The binder covered a surface of a VapC family toxin, from a type II toxin-antitoxin system, where helices meet loop segments and a strand. Leucines and aromatic side chains give this surface a hydrophobic patch, accompanied by helical glutamates and a loop carrying lysine and arginine.

Target sequence: MILVDTDALIDSLREGKRLGDAISVLTALEYLRGISEEEREEAKRLLEESFDIIGLDNSVILKYCELYEKLRSRGEIVSDADLIIGATAIAKKMKLLTRNYKHFEKLEKYGLILEK

Starting binder, a 118-residue nanobody: QVQLVESGGGMVQPGGSLRLSCAASGFDFENFVMSWVRRAPGKGPEWVSTIKVPGNRANYADSVKGRFTISRDNAKNTLYLQMNSLKPEDTALYYCAARSLADLKTHWGQGTQVTVSS

Co-folded model of the target and the binder:
Amino acid sequence: MILVDTDALIDSLREGKRLGDAISVLTALEYLRGISEEEREEAKRLLEESFDIIGLDNSVILKYCELYEKLRSRGEIVSDADLIIGATAIAKKMKLLTRNYKHFEKLEKYGLILEK
Amino acid sequence: QVQLVESGGGMVQPGGSLRLSCAASGFDFENFVMSWVRRAPGKGPEWVSTIKVPGNRANYADSVKGRFTISRDNAKNTLYLQMNSLKPEDTALYYCAARSLADLKTHWGQGTQVTVSS
């Protein structure tokens, strides 16, 4: 299964495509906040029908904390948004589809697999 | 351009079965949410079933749960509706619908008639 980050989702939709199987709830929030109020309910319903939307359950939360501690101990910086998305992919054993390889490459040594 | 062509409708006795097909072209079929909607005589449109993109998960209207099965074949760009244990109340024109996040529009086929009567 393939988890899609926010930028990859938006870019693929601009090209008239839907790539991947799942998104983080964070990606759903970032996508929907950019949709007009009039269209947001329909867009949300269609997003839910097009992707598995992965919430912050126990496995994702614990993975986030583990990665945060590991990155901090090595002086490595990743935004909370990217860390949540990476933790989701690792915890759910999904490949991550992203156009921001440099944001996520630090997580490959902790089990993140990038989709190519 | 999006094209949807339904087929497989016909006349059947109560308790019988039919399999509807919707042939799709002009878009990336596997990336669209596909649905069946029906219109009975004298009624407005009634949603029947939707098949989601990931995992081929399906939702059904309560009136058809357990009797109808939606499926898709992405290699053939075809949506199906297997209808079992048909009732006279299932008599309707059945439409295939396609939706995507890219344009937020619903695309419709022409419909195929299903008639269930003794």

On the target, the hydrophobic patch included Leu13, Tyr31, Leu46, Leu47 and Phe51, the acidic helical stretch ran from Glu39 to Ser50, and the loop spanned Gly16 to Asp21. Numbering is sequential along each chain and follows no antibody scheme. All structures and binding effects described here were computed, not measured. Each trial made substitutions in the best binder so far, called the reference, and was compared with it.

## Trial 1: Lys52Tyr and Val53Tyr

Lys52Tyr and Val53Tyr put adjacent aromatic rings into CDR2, the binder's second recognition loop. The starting design could not be placed reliably on the target, so the old residues' contacts were unknown. The predicted effect was negative. The variant had no dependable placement either, leaving the loss unexplained.

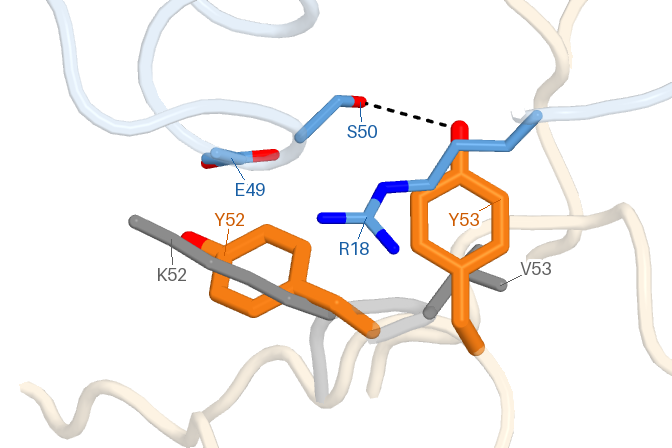
Lys52Tyr and Val53Tyr, with the old binder laid onto the new pose, showing old side chains in gray, new ones in orange and target Arg18, Glu49 and Ser50 in blue. These views use one predicted model apiece and draw its polar contacts as dashes; the text follows the consensus of the predictions, so the two can differ.

## Trial 2: Val53Met and Arg99Val

Val53Met lengthened a CDR2 side chain, and Arg99Val removed a positive charge from CDR3. Neither original residue had assignable contacts. This variant was predicted to bind worse than the starting design. Its position on the target remained uncertain, so no structural reason could be given.

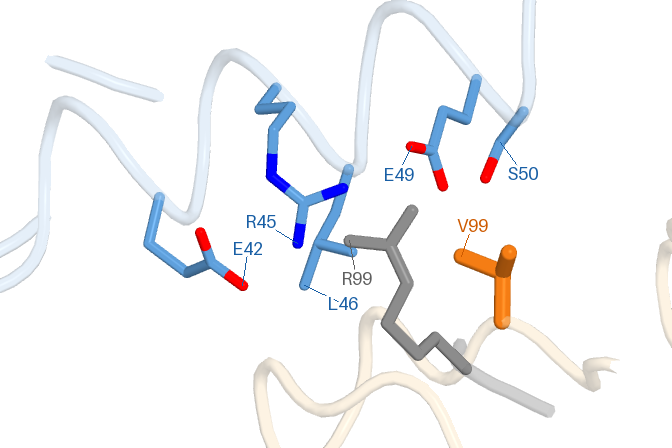
Arg99Val with target Glu42, Arg45, Leu46 and Glu49.

## Trial 3: Val53Arg and Pro54Val

Val53Arg and Pro54Val replaced neighboring CDR2 residues whose partners were still unknown. The result was a predicted gain, and the variant became the reference.

The binder now took up a defined position. Its Arg53 lay against target Leu19 and Ser50 and hydrogen-bonded to the backbone of Gly20 and Ser50, while its own backbone bonded to that of Glu49. Binder Val54 rested against target Asp21. Arginine's reach and hydrogen-bond donors probably let it bridge the target's loop and helix, although removing proline may also have helped by freeing the backbone.

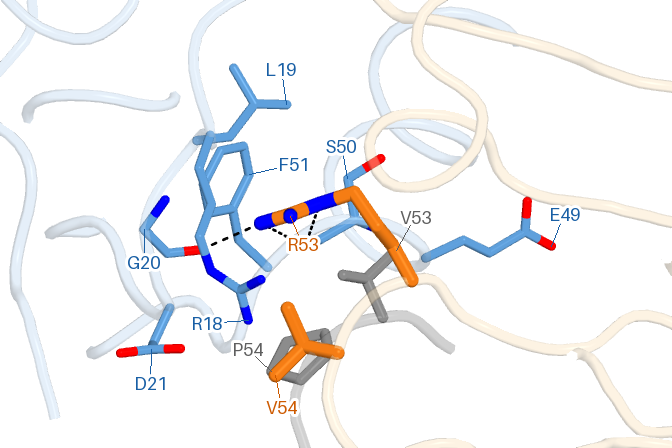
Val53Arg and Pro54Val with target Leu19, Gly20, Asp21, Glu49 and Ser50.

## Trial 4: Asn31Thr and Arg99Leu

Asn31Thr changed a CDR1 residue that hydrogen-bonded to the backbone of target Lys17 and touched Leu19. Arg99Leu replaced a side chain that formed salt bridges with target Glu42 and Glu49 and lay on Leu46, close to the like-charged Arg45. A large predicted loss followed. The binder was no longer reliably placed. Leucine cannot form salt bridges, and threonine may not reach the loop backbone, so either could have been responsible.

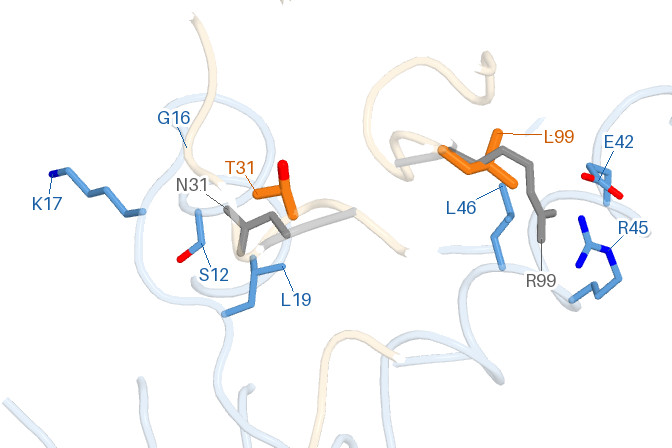
Asn31Thr and Arg99Leu with target Lys17, Leu19, Glu42 and Leu46.

## Trial 5: Arg53Lys and Leu104Asp

Arg53Lys altered the residue bridging the target's loop and helix, and Leu104Asp replaced a CDR3 contact with target Ala43. The variant was expected to be a much weaker binder. Its contacts could not be resolved. Lysine keeps the charge but lacks arginine's flat hydrogen-bonding group, and aspartate may have been repelled by the acidic helix.

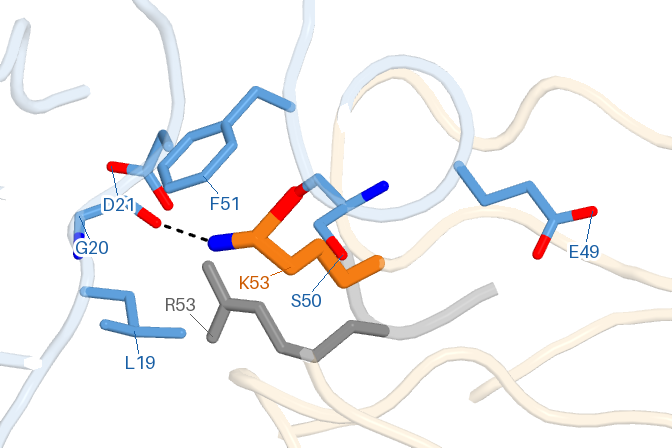
Arg53Lys with target Leu19, Gly20, Glu49 and Ser50.

## Trial 6: Arg53Lys and Arg99Tyr

Arg53Lys and Arg99Tyr exchanged the arginines that engaged, respectively, the target backbone at Gly20 and Ser50 and the side chains of Glu42 and Glu49. The predicted effect was strongly negative. No trustworthy complex emerged, plausibly because both sets of polar interactions were disturbed at once.

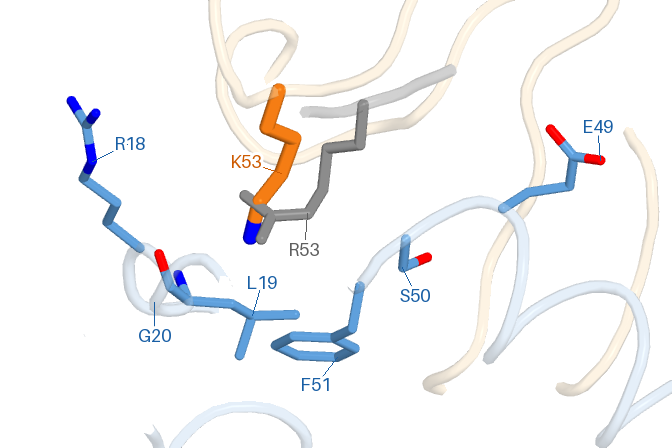
Arg53Lys with target Arg18, Leu19, Gly20 and Ser50.

## Trial 7: Glu30Ser and Arg53Ala

Glu30Ser replaced the CDR1 salt-bridge partner of target Arg18, while Arg53Ala shortened the side chain lying against target Leu19 and Ser50. This pair was predicted to bind far worse. The binding position became uncertain. Neither small residue could reproduce its predecessor's side-chain interactions, but their shares of the loss were not separable.

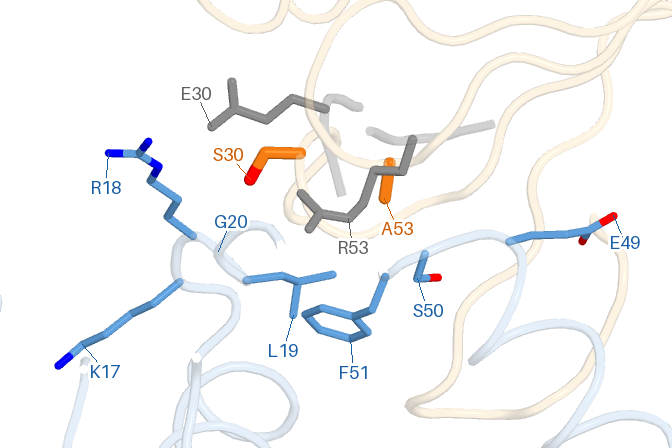
Arg53Ala and Glu30Ser with target Arg18, Leu19, Gly20 and Ser50.

## Trial 8: Arg99Gly and Leu101Phe

Arg99Gly removed the side chain paired with target Glu42 and Glu49. Leu101Phe enlarged the CDR3 residue seated among target Leu13, Tyr31, Leu46, Leu47 and Phe51. Together they produced a large predicted loss. With no reliable placement to inspect, missing salt bridges, a more flexible loop and crowding by the ring all remained possible causes.

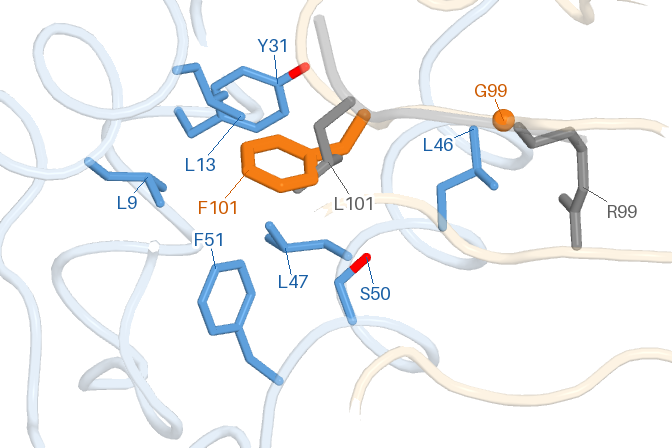
Leu101Phe and Arg99Gly with target Leu13, Tyr31, Leu46, Leu47 and Phe51.

## Trial 9: Ser100Thr

Ser100Thr added a methyl group to a CDR3 residue that only grazed target Leu46. Predicted binding was essentially unchanged, and the reference was kept. Threonine made the same marginal contact, suggesting that the methyl had little to engage. Elsewhere, binder Leu104 lost its contact with target Ala43, and binder Arg99 was no longer close to target Arg45.

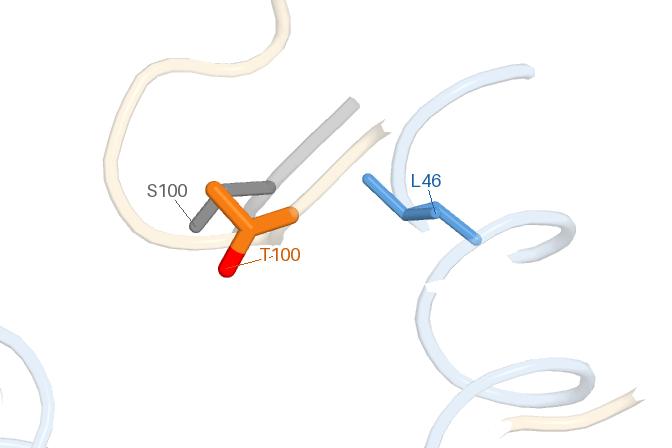
Ser100Thr with target Leu46.

## Trial 10: Leu101Ile

Leu101Ile shifted the branch point of the side chain occupying the target's hydrophobic patch. The predicted effect was about neutral, so leucine stayed. Isoleucine retained target Leu13, Tyr31, Leu46 and Leu47, lost Phe51, and hydrogen-bonded through its backbone to Tyr31. Binder Ala102 also met target Leu13, and binder Arg99 again lost its proximity to target Arg45. The patch apparently accepted either aliphatic shape.

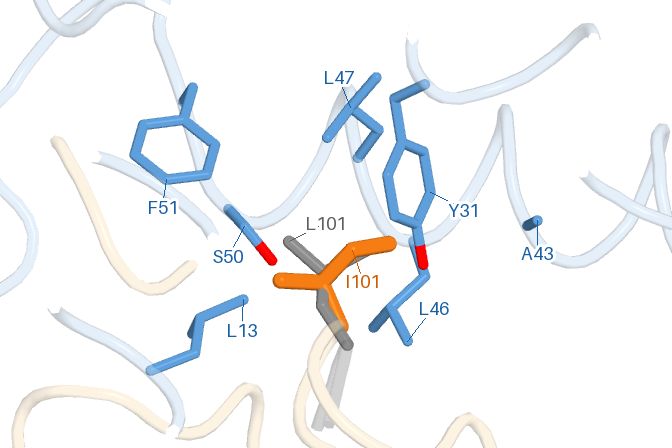
Leu101Ile with target Leu13, Tyr31, Leu46, Leu47 and Phe51.

## Trial 11: Arg53Tyr

Arg53Tyr alone replaced the residue bonded to the target backbone at Gly20 and Ser50. The variant was expected to be a weaker binder. It could not be positioned with confidence. This single substitution showed that arginine itself mattered to the prediction, probably because a rigid ring could not reproduce its hydrogen bonds.

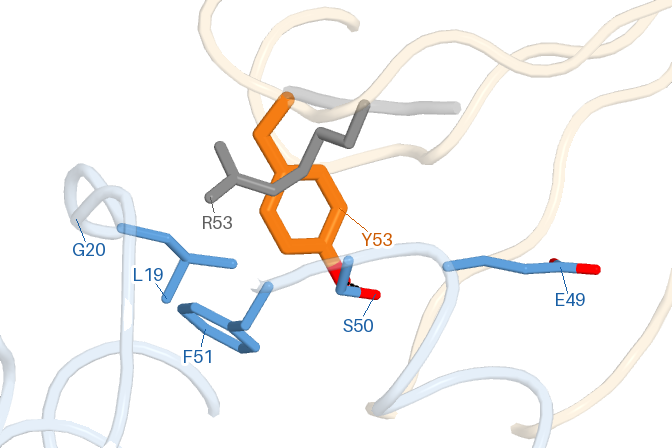
Arg53Tyr with target Leu19, Gly20, Glu49 and Ser50.

## Trial 12: Val33Leu and Arg53Gly

Val33Leu enlarged a CDR1 residue touching target Leu46 and Glu49, and Arg53Gly deleted the side chain spanning target Leu19 and Ser50. The predicted loss was large. No new contacts could be assigned. Removing arginine was a likely contributor, which left the effect of leucine unknown.

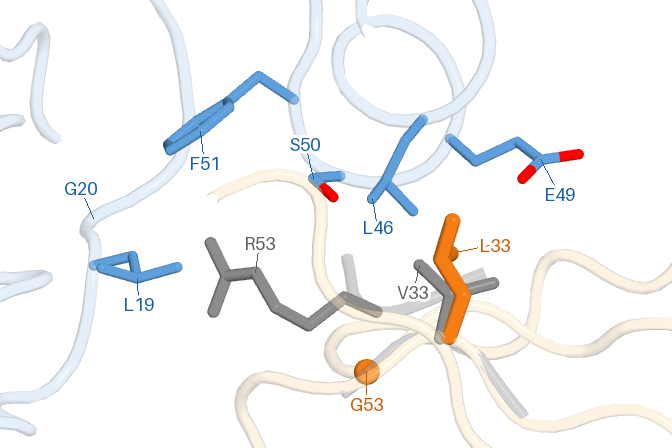
Arg53Gly and Val33Leu, with the variant laid onto the earlier design's pose, beside target Leu19, Leu46, Glu49 and Ser50.

## Trial 13: Val54Phe and Leu104Val

Val54Phe added bulk where the binder met target Asp21, and Leu104Val shortened the residue against target Ala43. The design was predicted to bind much worse. Its placement was uncertain even though binder Arg53 and Arg99 remained. Phenylalanine may have been too large for its site, or valine too short to reach the helix.

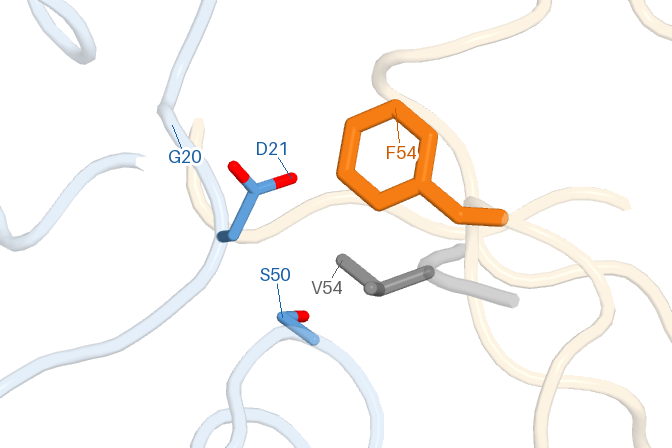
Val54Phe with target Gly20, Asp21 and Ser50.

## Trial 14: Arg53Trp and Arg99Trp

Arg53Trp and Arg99Trp replaced the binder's link to target Gly20 and Ser50 and its salt bridges to target Glu42 and Glu49. The effect on predicted binding was strongly negative. The complex was poorly defined, consistent with bulky, neutral rings being unsuited to one or both polar sites.

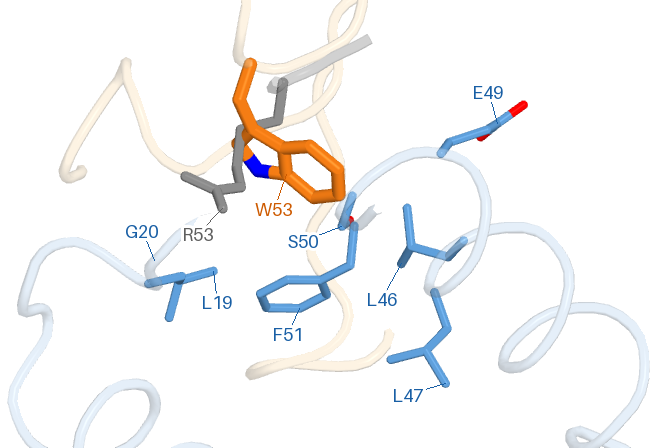
Arg53Trp, with the variant laid onto the earlier design's pose, beside target Leu19, Gly20, Glu49 and Ser50.

## Trial 15: Lys52Arg and Gly55Asn

In CDR2, Lys52Arg changed a residue lying against target Glu49, and Gly55Asn changed one with no persistent target contact. The variant was expected to be a stronger binder and became the reference. Binder Arg52 still touched target Glu49, Asn55 found no consistent partner, and binder Val54 gained contact with target Phe51. A better-seated CDR2 may explain the gain, but neither substitution could be credited alone.

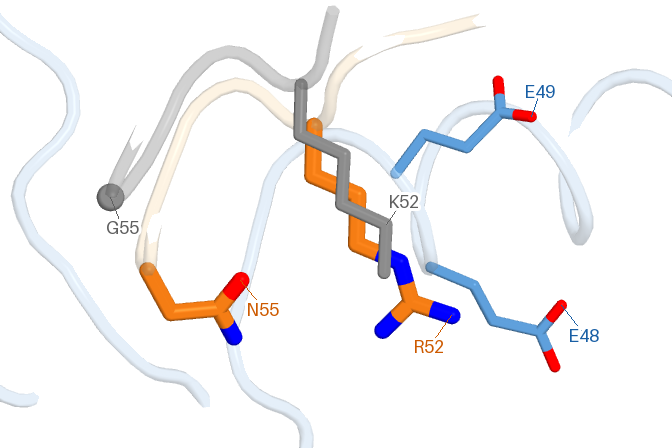
Lys52Arg and Gly55Asn with target Glu48 and Glu49.

## Trial 16: Arg53Ala and Ser100Thr

Arg53Ala truncated the new reference's bridge between the target's loop and helix, and Ser100Thr modified its slight contact with target Leu46. The outcome was a large predicted loss.

Ala53 kept the backbone bond to target Glu49 and touched Arg18, but lost Leu19, Gly20 and Ser50. Thr100 still only brushed target Leu46. In CDR1, Glu30 stopped packing against target Arg18, and Asn31 traded its bonds to the target backbone at Lys17 and Leu19 for a bond at Gly16 and contact with Lys17. The arginine therefore seemed to help position CDR1 as well.

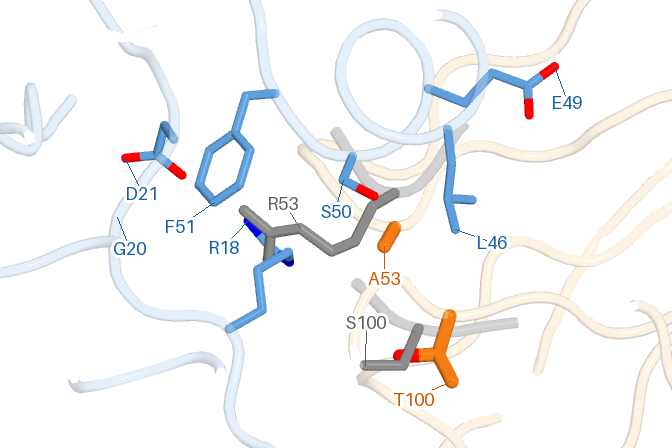
Arg53Ala and Ser100Thr with target Arg18, Gly20, Leu46, Glu49 and Ser50.

## Trial 17: Ser100Thr

Ser100Thr was next made alone, at the same fringe contact with target Leu46. There was no clear predicted gain or loss, and the reference stood. Threonine again scarcely reached the target, which pointed to Arg53Ala as the source of the preceding loss.

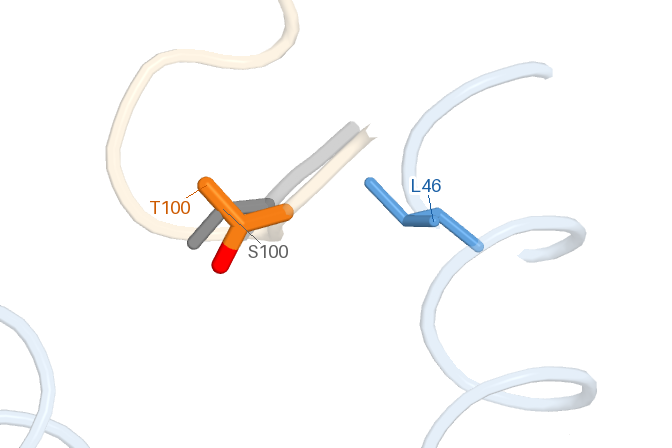
Ser100Thr beside target Leu46.

## Trial 18: Asp28Leu

Asp28Leu replaced a CDR1 residue in only glancing contact with target Gly16, Lys17 and Arg18. The predicted effect was positive, and the substitution was kept. Leucine packed against target Lys17 and Arg18. Both have long hydrocarbon stems, which may have offered more to a nonpolar side chain than their charges had offered to an aspartate that formed no salt bridge.

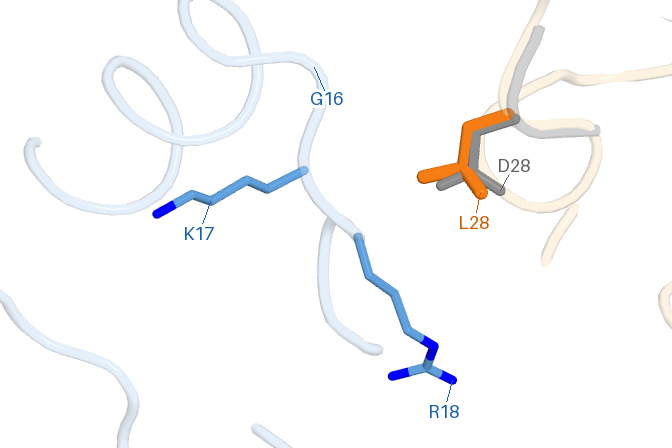
Asp28Leu with target Gly16, Lys17 and Arg18.

## The final design

The best design came from trial 18 and carried Asp28Leu, Lys52Arg, Val53Arg, Pro54Val and Gly55Asn.

Final sequence: QVQLVESGGGMVQPGGSLRLSCAASGFLFENFVMSWVRRAPGKGPEWVSTIRRVNNRANYADSVKGRFTISRDNAKNTLYLQMNSLKPEDTALYYCAARSLADLKTHWGQGTQVTVSS

It was predicted to bind far better than the start, with moderate confidence in the modelled interface. Here binder Arg52 hydrogen-bonded to the backbone of target Glu48 and Phe51 and formed a salt bridge with target Asp52, to which binder Asn55 also hydrogen-bonded. These bonds were not evident in trial 15, so they explain that gain only tentatively.

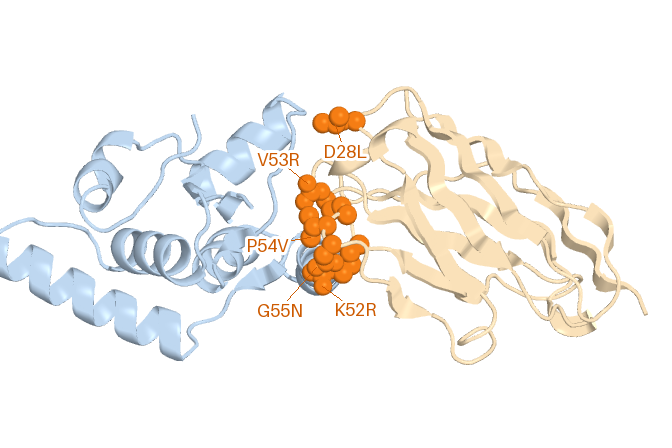
The final complex, with the target in pale blue, the binder in pale orange and side chains that differ from the start as orange spheres.

## What the predictions favored

The predictions favored a binder that engaged the target's loop, acidic helix and hydrophobic patch together. The clearest preference was for arginine at binder position 53, reaching the target backbone at Gly20 and Ser50. Binder Arg99 complemented target Glu42 and Glu49, and every variant lacking it fared worse, although it was never changed alone. Binder position 101 filled the hydrophobic patch about equally well with leucine or isoleucine.

Around this core, the favored binder met the target's loop with nonpolar Leu28, acidic Glu30 and hydrogen-bonding Asn31. It carried Arg52 and Asn55 together near target Asp52, and packed with aliphatic Val33, Val54 and Leu104. Serine and threonine were interchangeable at binder position 100.

The predictions argued most directly against replacing binder Arg53. On the weaker evidence of paired substitutions, they also discouraged removing the charge at binder position 99, placing phenylalanine at 54 or 101, and making 104 shorter or acidic.